Scientist: Which surface of this Staphylococcaceae acylphosphatase does our nanobody cover? I number each chain sequentially, without an antibody scheme.

The target is: MEAKLITLTGKVQGVGFRYHTKAIADQYGIKGYAKNLTEDVEVFAQGDEPSLAQFTDAVVSGPAPLSRVADYSVESVEPDDDYTNFKTL

The starting binder is: EVQLVESGGGVVQPGGSLRLSCAASGFTFSLAALYWYRQAAGIERELIASIISDGFTNFVKSVKGRFTISRDNSENTMYLQMNSLRAEDTGLYYCATNPGPEIFTRADLHWGQGTLVTVSS

Predicted structure:
């Protein structure tokens, strides 16, 4: 079990980003959240290493048709057992 | 058959520059999204830059402003220009592509063999 905190900048709000990110998370069994910040999106994701790598790459490539991720950061963080599914916040 | 061949790696001092090339064949290059991954010793491969068919680019923050990605559809070649190199940039650099649908799937990526970049003082 590994966890990542991903921050995404670009055209990522108002374009279905968090909704499509949740769909991808559910597909790969990823738990956590996608949350709008002031202008960016924060994604906390945890799962097994192969699934988390696939999820992360899909999200940073722009999960929604209208989204455009200009840049992102990925930081390894501690897992949080409180998340049992993936939520949009 | 999809083929990707990286070149341009080498040894460089901190602050230096390198230009990597990814020569591609076996798919419709102009329609494909193209990716650069890097793998440091003991770490999983990480996606660091991408360029989609319309030319929109995307970077991990640690390389943004220092690296530039481009594609030349007439030569079926993607490039990664790496400036202001740091020791943390050391690793194997792979180009990758998904020539199918626009939906990204890491498991379906085709990979090159990698080119080694070493940044040492």
């Amino acid at each position: 079990m590994e966890a990542k905190l991903i921050t995404l900048t670009g055209k990522v709000q108002g374009v279905g980003f968090r909704y499509h990110t949740k769909a991808i998370a559910d597909q790969y069994g990823i738990k956590g959240y996608a949350k709008n910040l002031t202008e960016d999106v924060e994604v906390f994701a945890q799962g097994d290493e192969p699934s988390l790598a696939q999820f992360t790459d899909a999200v940073v490539s722009g999960p929604a048709p209208l989204s455009r991720v200009a840049d992102y950061s990925v930081e390894s963080v501690e897992p949080d057992d409180d998340y049992t599914n993936f939520k949009t916040l | 058959e999809v083929q990707l061949v990286e070149s341009g790696g080498g040894v460089v001092q901190p602050g230096g520059s390198l230009r990597l090339s990814c020569a591609a064949s076996g798919f419709t290059f102009s329609l494909a999204a193209l990716y650069w991954y890097r793998q440091a010793a003991g770490i999983e491969r990480e996606l660091i830059a991408s360029i989609i068919s319309d030319g929109f680019t995307n970077f991990v923050k640690s390389v943004k402003g220092r690296f530039t990605i481009s594609r030349d559809n007439s030569e079926n070649t993607m490039y990664l220009q790496m400036n202001s190199l740091r020791a943390e940039d050391t690793g194997l650099y792979y180009c990758a592509t998904n020539p199918g649908p626009e939906i990204f799937t890491r498991a379906d990526l085709h990979w090159g063999q990698g080119t080694l970049v070493t940044v040492s003082s």

Colleague: It covers a helix carrying target Gln54, Asp57 and Ser61, and a neighbouring strand from Arg68 to Tyr72. All structures and binding effects here are inferred by computation, not observed.

Scientist: Does the first trial, D54N with F59V, gain or lose affinity?

Colleague: It loses a great deal of predicted affinity. In CDR2, binder Asp54 forms a salt bridge with target Arg68, while binder Phe59 pairs backbone to backbone with target Ala70 and Tyr72. The variant has no reliable placement. Losing the charge may matter, but the changes aren't separated.

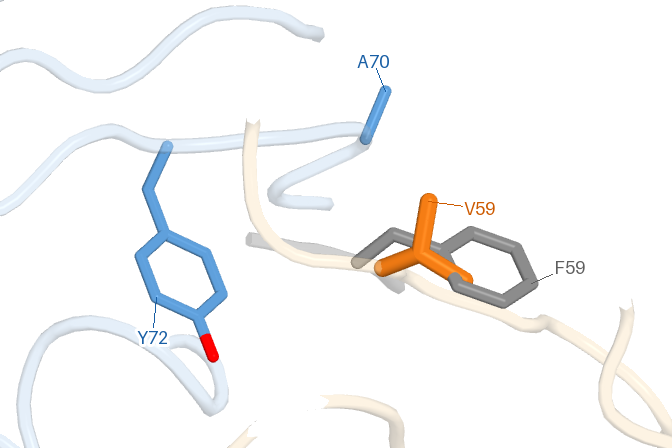
F59V overlaid on the earlier pose by target Ala70 and Tyr72, with the old side chain gray, the new orange and the target blue. In every panel, a dashed line is a polar contact in that particular model; the text counts only contacts that most of the models share.

Scientist: What would you expect from I52V, F56Y and F104W?

Colleague: Expect weaker binding, probably. Binder Ile52 grazes target Arg68, binder Phe56 rests against target Arg68 and Val69, and CDR3's Phe104 covers target Asp57, Ala58 and Ser61. The larger aromatics might crowd these sites, but the new contacts are too uncertain to tell.

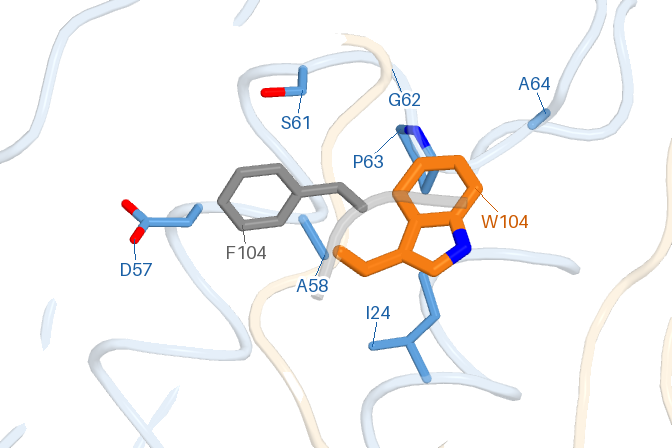
F104W among target residues including Asp57, Ala58 and Ser61.

Scientist: Do T57D and A107K improve recognition?

Colleague: No, predicted recognition worsens sharply. Binder Thr57 only brushes target Val69 and Ala70, as binder Ala107 does target Gln54. Charges may be costly at these margins, though no dependable pose shows how.

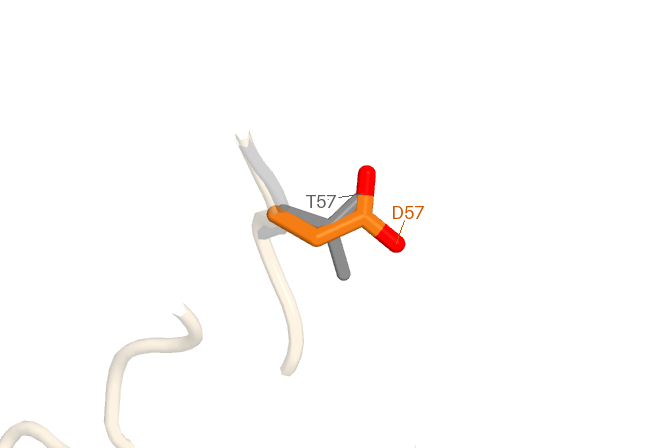
T57D overlaid on the earlier pose, with no target residue close enough to draw.

Scientist: Are I52Y, D54E and T57I together affinity-enhancing or reducing?

Colleague: They are expected to be reducing. Glutamate keeps the charge that binder Asp54 offers target Arg68, but reaches farther, while the other changes add bulk to CDR2. The variant's position is unresolved, so a poorer fit is only a guess.

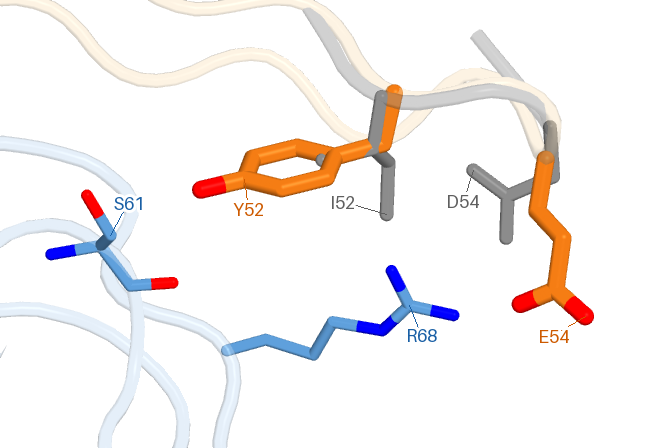
I52Y and D54E overlaid on the earlier pose by target Ser61 and Arg68.

Scientist: Could F104P alone give a tighter hold?

Colleague: No, the modelled hold is looser. Proline cannot reproduce the broad ring that binder Phe104 lays against the target helix, and it restricts the loop's backbone. Either could explain why no convincing complex emerges.

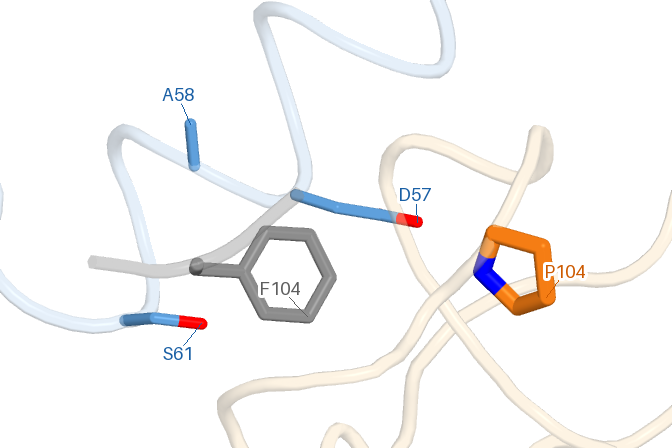
F104P overlaid on the earlier pose by target Asp57, Ala58 and Ser61.

Scientist: Does F56I make the binder less effective?

Colleague: Yes, far less effective in the prediction. Binder Phe56 lies against target Arg68 and Val69, whereas the isoleucine variant finds no clear seat. Both residues are hydrophobic, which suggests that shape matters, since a flat ring can lie along an arginine side chain.

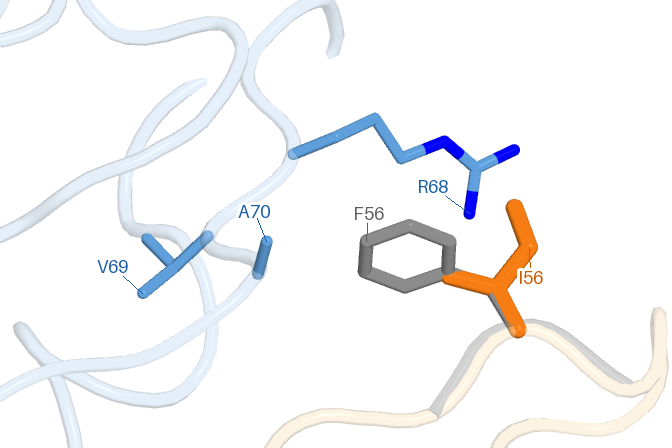
F56I overlaid on the earlier pose by target Arg68, Val69 and Ala70.

Scientist: Does combining F29V, L31S and F104P gain or lose affinity?

Colleague: It gains predicted affinity and replaces the start as the working design. CDR1 positions 29 and 31 make no lasting contact before or after, and binder Pro104 gives up the phenylalanine's packing. Elsewhere, binder Ile103 now meets target Ala58, and binder Phe56 reaches target Ala70. Binder Arg106 gains a backbone hydrogen bond to target Gln54 but loses packing against target Asp57. Since F104P alone fares worse, the CDR1 changes seem to matter, perhaps through loop shape.

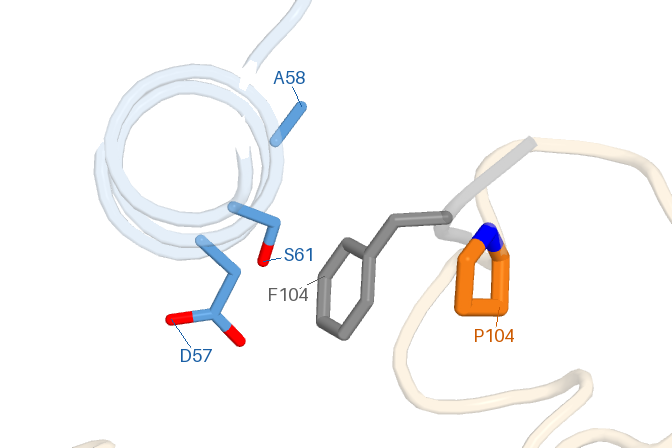
F104P beside target Asp57, Ala58 and Ser61.

Scientist: What should I expect from T57V with P99L?

Colleague: Expect stronger binding, probably, so both are kept. Binder Val57 skims target Ala70, much as threonine does, and CDR3 position 99 has no stable contact either way. Packing is actually lost between binder Phe56 and target Ala70, and between binder Asn58 and target Tyr72. The contacts don't explain this gain.

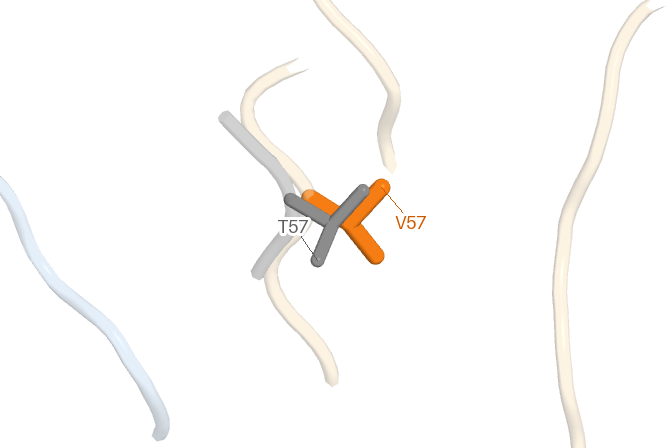
T57V, with no target residue near enough to draw.

Scientist: Do D54N and F56T confer better recognition?

Colleague: No, computed recognition is much worse. The binder gives up both the charge and the ring facing target Arg68, and cannot be placed reliably. That fits the result for F56I, though neither change is isolated here.

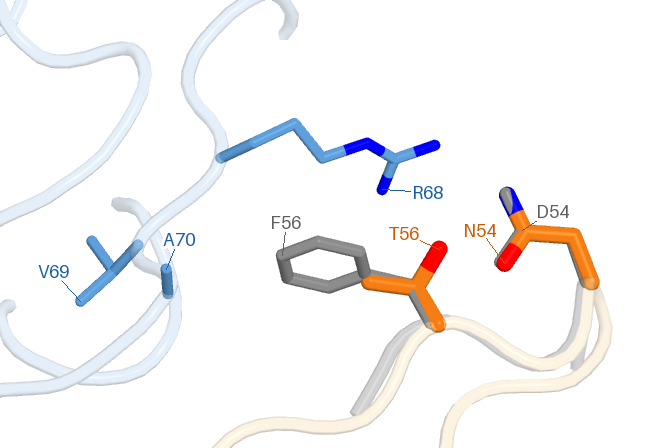
F56T and D54N overlaid on the earlier pose by target Arg68, Val69 and Ala70.

Scientist: Would D54Y with P104S enhance or reduce affinity?

Colleague: A large reduction is expected. Tyrosine cannot form binder Asp54's salt bridge. Binder Pro104 only grazes target Gln54, Asp57 and Ser61, but serine might loosen its loop. The new arrangement is too uncertain to apportion blame.

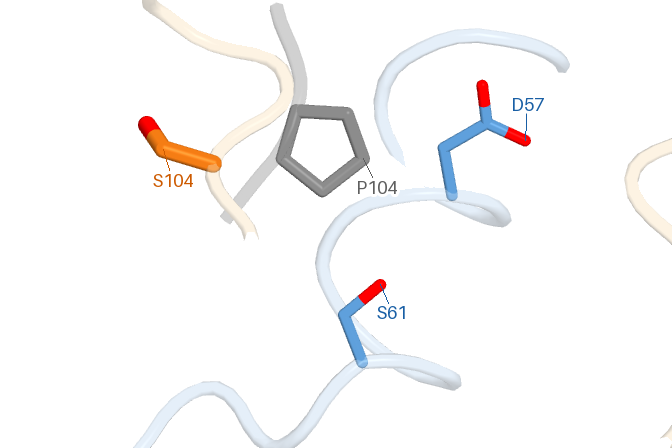
P104S overlaid on the earlier pose by target Asp57 and Ser61.

Scientist: Could I52K tighten the hold?

Colleague: Yes, the predicted hold is far tighter, and the change joins the working design. Binder Ile52 scarcely reaches target Arg68, whereas Lys52 donates a hydrogen bond to the backbone of target Ser61. Carbonyls near the end of a helix often lack partners, so a long side chain with a positive tip plausibly suits this spot.

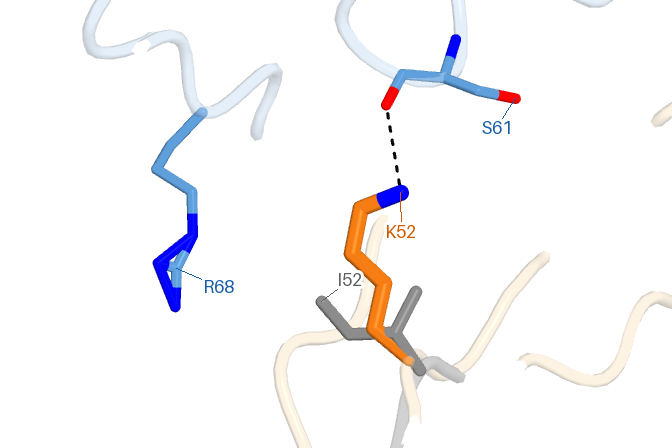
I52K beside target Ser61 and Arg68.

Scientist: Do F59S and T105Y leave the binder less effective?

Colleague: No, it is modelled as about equally effective, so the working design stands. Binder Ser59 keeps the backbone pairing with target Tyr72, though not Ala70. Binder Tyr105 brushes target Gln54, as threonine does, and also target Tyr28, while binder Ile103 loses contact with target Pro63. Backbone pairing needs no ring, which may explain the tolerance.

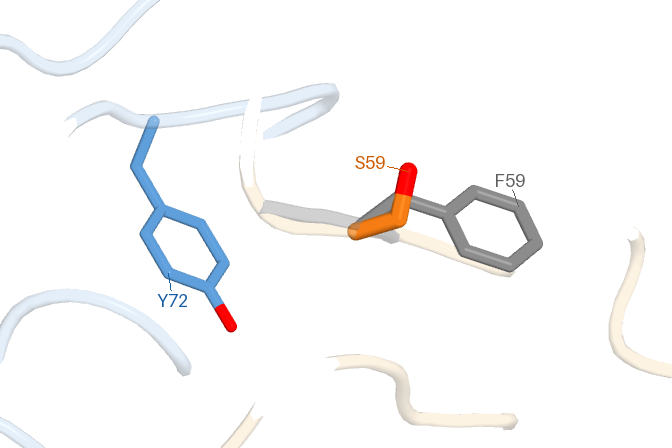
F59S beside target Tyr72.

Scientist: Does the R106M variant gain or lose affinity?

Colleague: It is predicted to lose heavily. Binder Arg106 makes a salt bridge with target Asp57 and a backbone hydrogen bond to target Gln54, while methionine merely rests against that aspartate. Binder Pro104, which by now also engages both residues, loses those contacts. The charge pair probably anchors this stretch of CDR3.

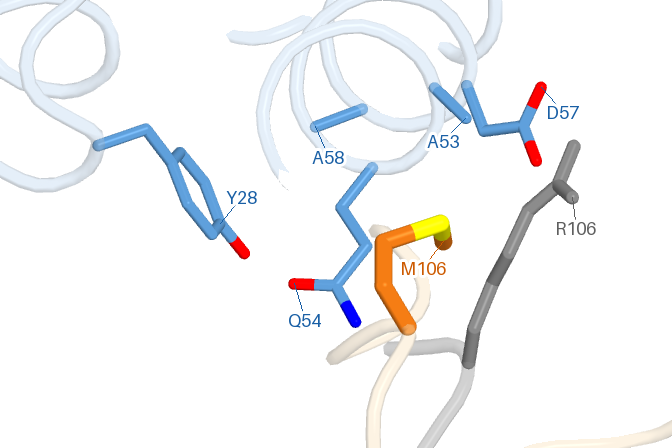
R106M among target residues including Gln54 and Asp57.

Scientist: What would you expect with K52Y, F56Y and T105H?

Colleague: Expect much weaker binding, likely. This removes the lysine that bonds to target Ser61, adds a hydroxyl to the ring against target Arg68, and alters a glancing contact with target Gln54. No trustworthy pose results. Given I52K, losing the lysine is a reasonable suspect, but the others may contribute.

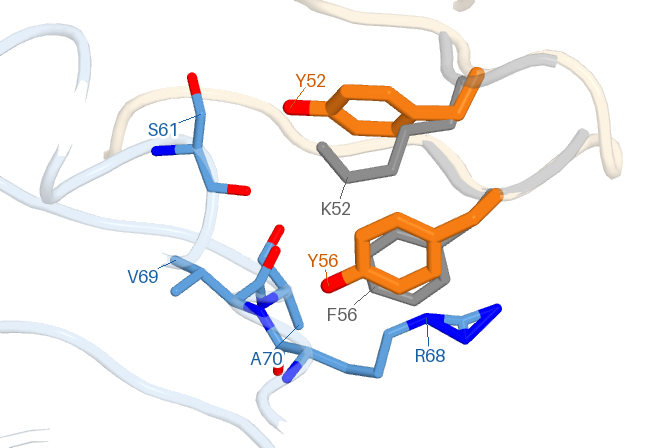
K52Y and F56Y overlaid on the earlier pose by target Ser61, Arg68 and Val69.

Scientist: Does P104K improve recognition?

Colleague: No, predicted recognition falls steeply. Binder Pro104 sits against target Asp57 and makes a backbone hydrogen bond to target Gln54. Lysine might seem a match for the aspartate, yet the variant has no settled placement. Proline's compact, rigid shape may matter more in this version of the loop.

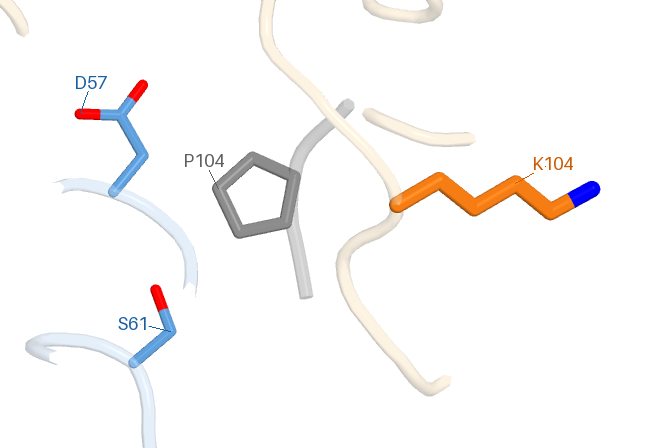
P104K overlaid on the earlier pose by target Asp57 and Ser61.

Scientist: Is D54Y with N58F enhancing or reducing?

Colleague: It is expected to be strongly reducing. Binder Asn58 hydrogen-bonds to the backbone of target Val60 and Val69 and touches target Ala70. Phenylalanine's side chain cannot make those bonds, and D54Y removes the charge facing target Arg68. Either loss could be why the pose becomes uncertain.

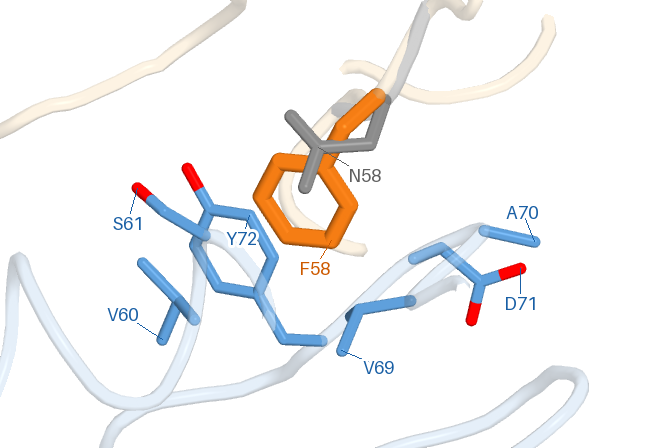
N58F overlaid on the earlier pose by target Val60, Val69 and Ala70.

Scientist: Could N58R give a tighter hold?

Colleague: No, the computed hold is far looser. Binder Arg58 keeps the bonds to target Val60 and Val69, adds another to target Ser61's backbone, and presses against target Ser61, Val69 and Tyr72. However, binder Lys52 loses its bond to that serine, and binder Ile103 leaves target Pro63. The arginine may be displacing a more valuable interaction.

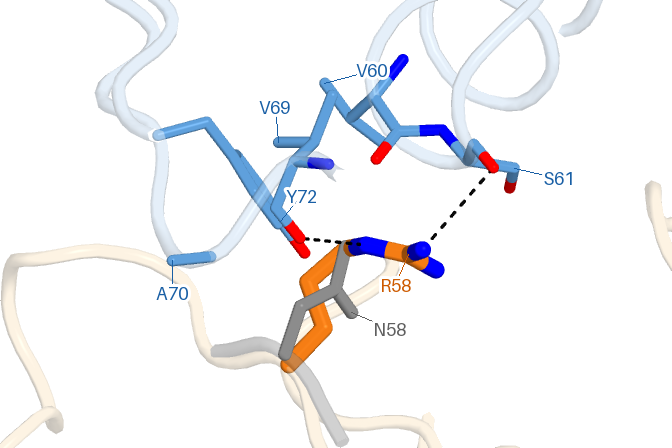
N58R beside target Val60, Ser61, Val69 and Tyr72.

Scientist: Does P104E render the binder less effective?

Colleague: Yes, it is predicted to be much less effective. No credible pose shows anything replacing proline's contacts with target Gln54 and Asp57. Glutamate could repel that aspartate, but lysine also fares badly, so losing proline's shape is the more consistent inference.

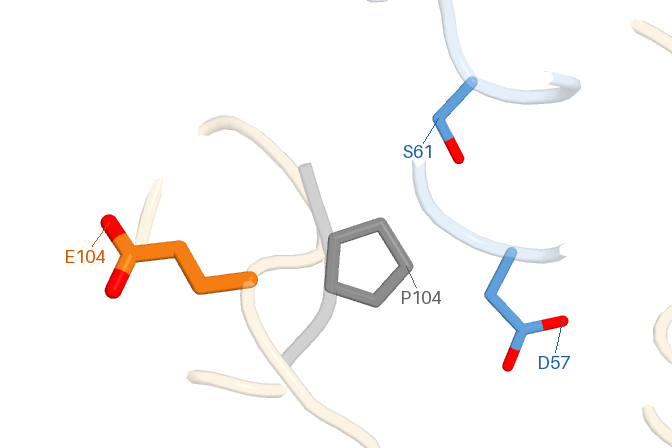
P104E overlaid on the earlier pose by target Asp57 and Ser61.

Scientist: Which design comes out best overall?

Colleague: The one carrying F29V, L31S, I52K, T57V, P99L and F104P, which is predicted to bind far better than the start, with a confidently modelled interface.

Its sequence is: EVQLVESGGGVVQPGGSLRLSCAASGFTVSSAALYWYRQAAGIERELIASIKSDGFVNFVKSVKGRFTISRDNSENTMYLQMNSLRAEDTGLYYCATNLGPEIPTRADLHWGQGTLVTVSS

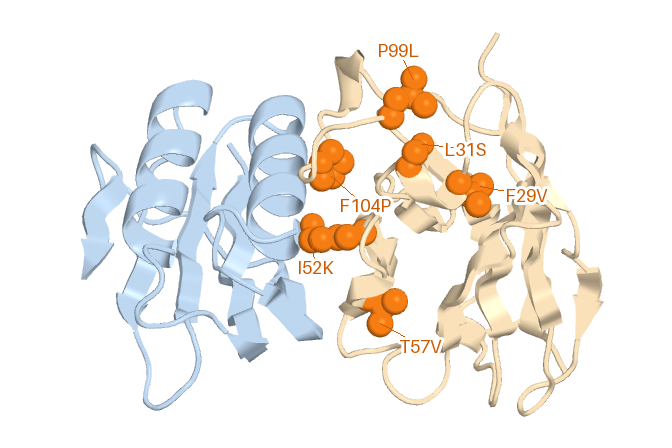
The final complex, with the target pale blue, the binder pale orange and changed side chains as orange spheres.

Scientist: So what does this target want from a binder?

Colleague: Along the helix, the predictions favor binder Lys52 reaching target Ser61's backbone and binder Arg106 pairing with target Asp57. Framework Tyr37 and Leu47 also meet that aspartate, though no trial varies them. Binder Pro104 is favored alongside the CDR1 changes, but not alone.

Along the strand, they favor binder Phe56's flat ring against target Arg68, and binder Asn58's small amide bonding to the target backbone. Binder Asp54 looks worth keeping for its salt bridge, although it is never changed alone. Binder Phe59 and Lys61 supply backbone pairing, with position 59 apparently tolerant of a smaller side chain, and binder Lys61 and Lys64 complement target Asp71.

The predictions argue against giving the binder isoleucine at 56, bulk at 58, a long side chain of either charge at 104, or methionine in place of Arg106.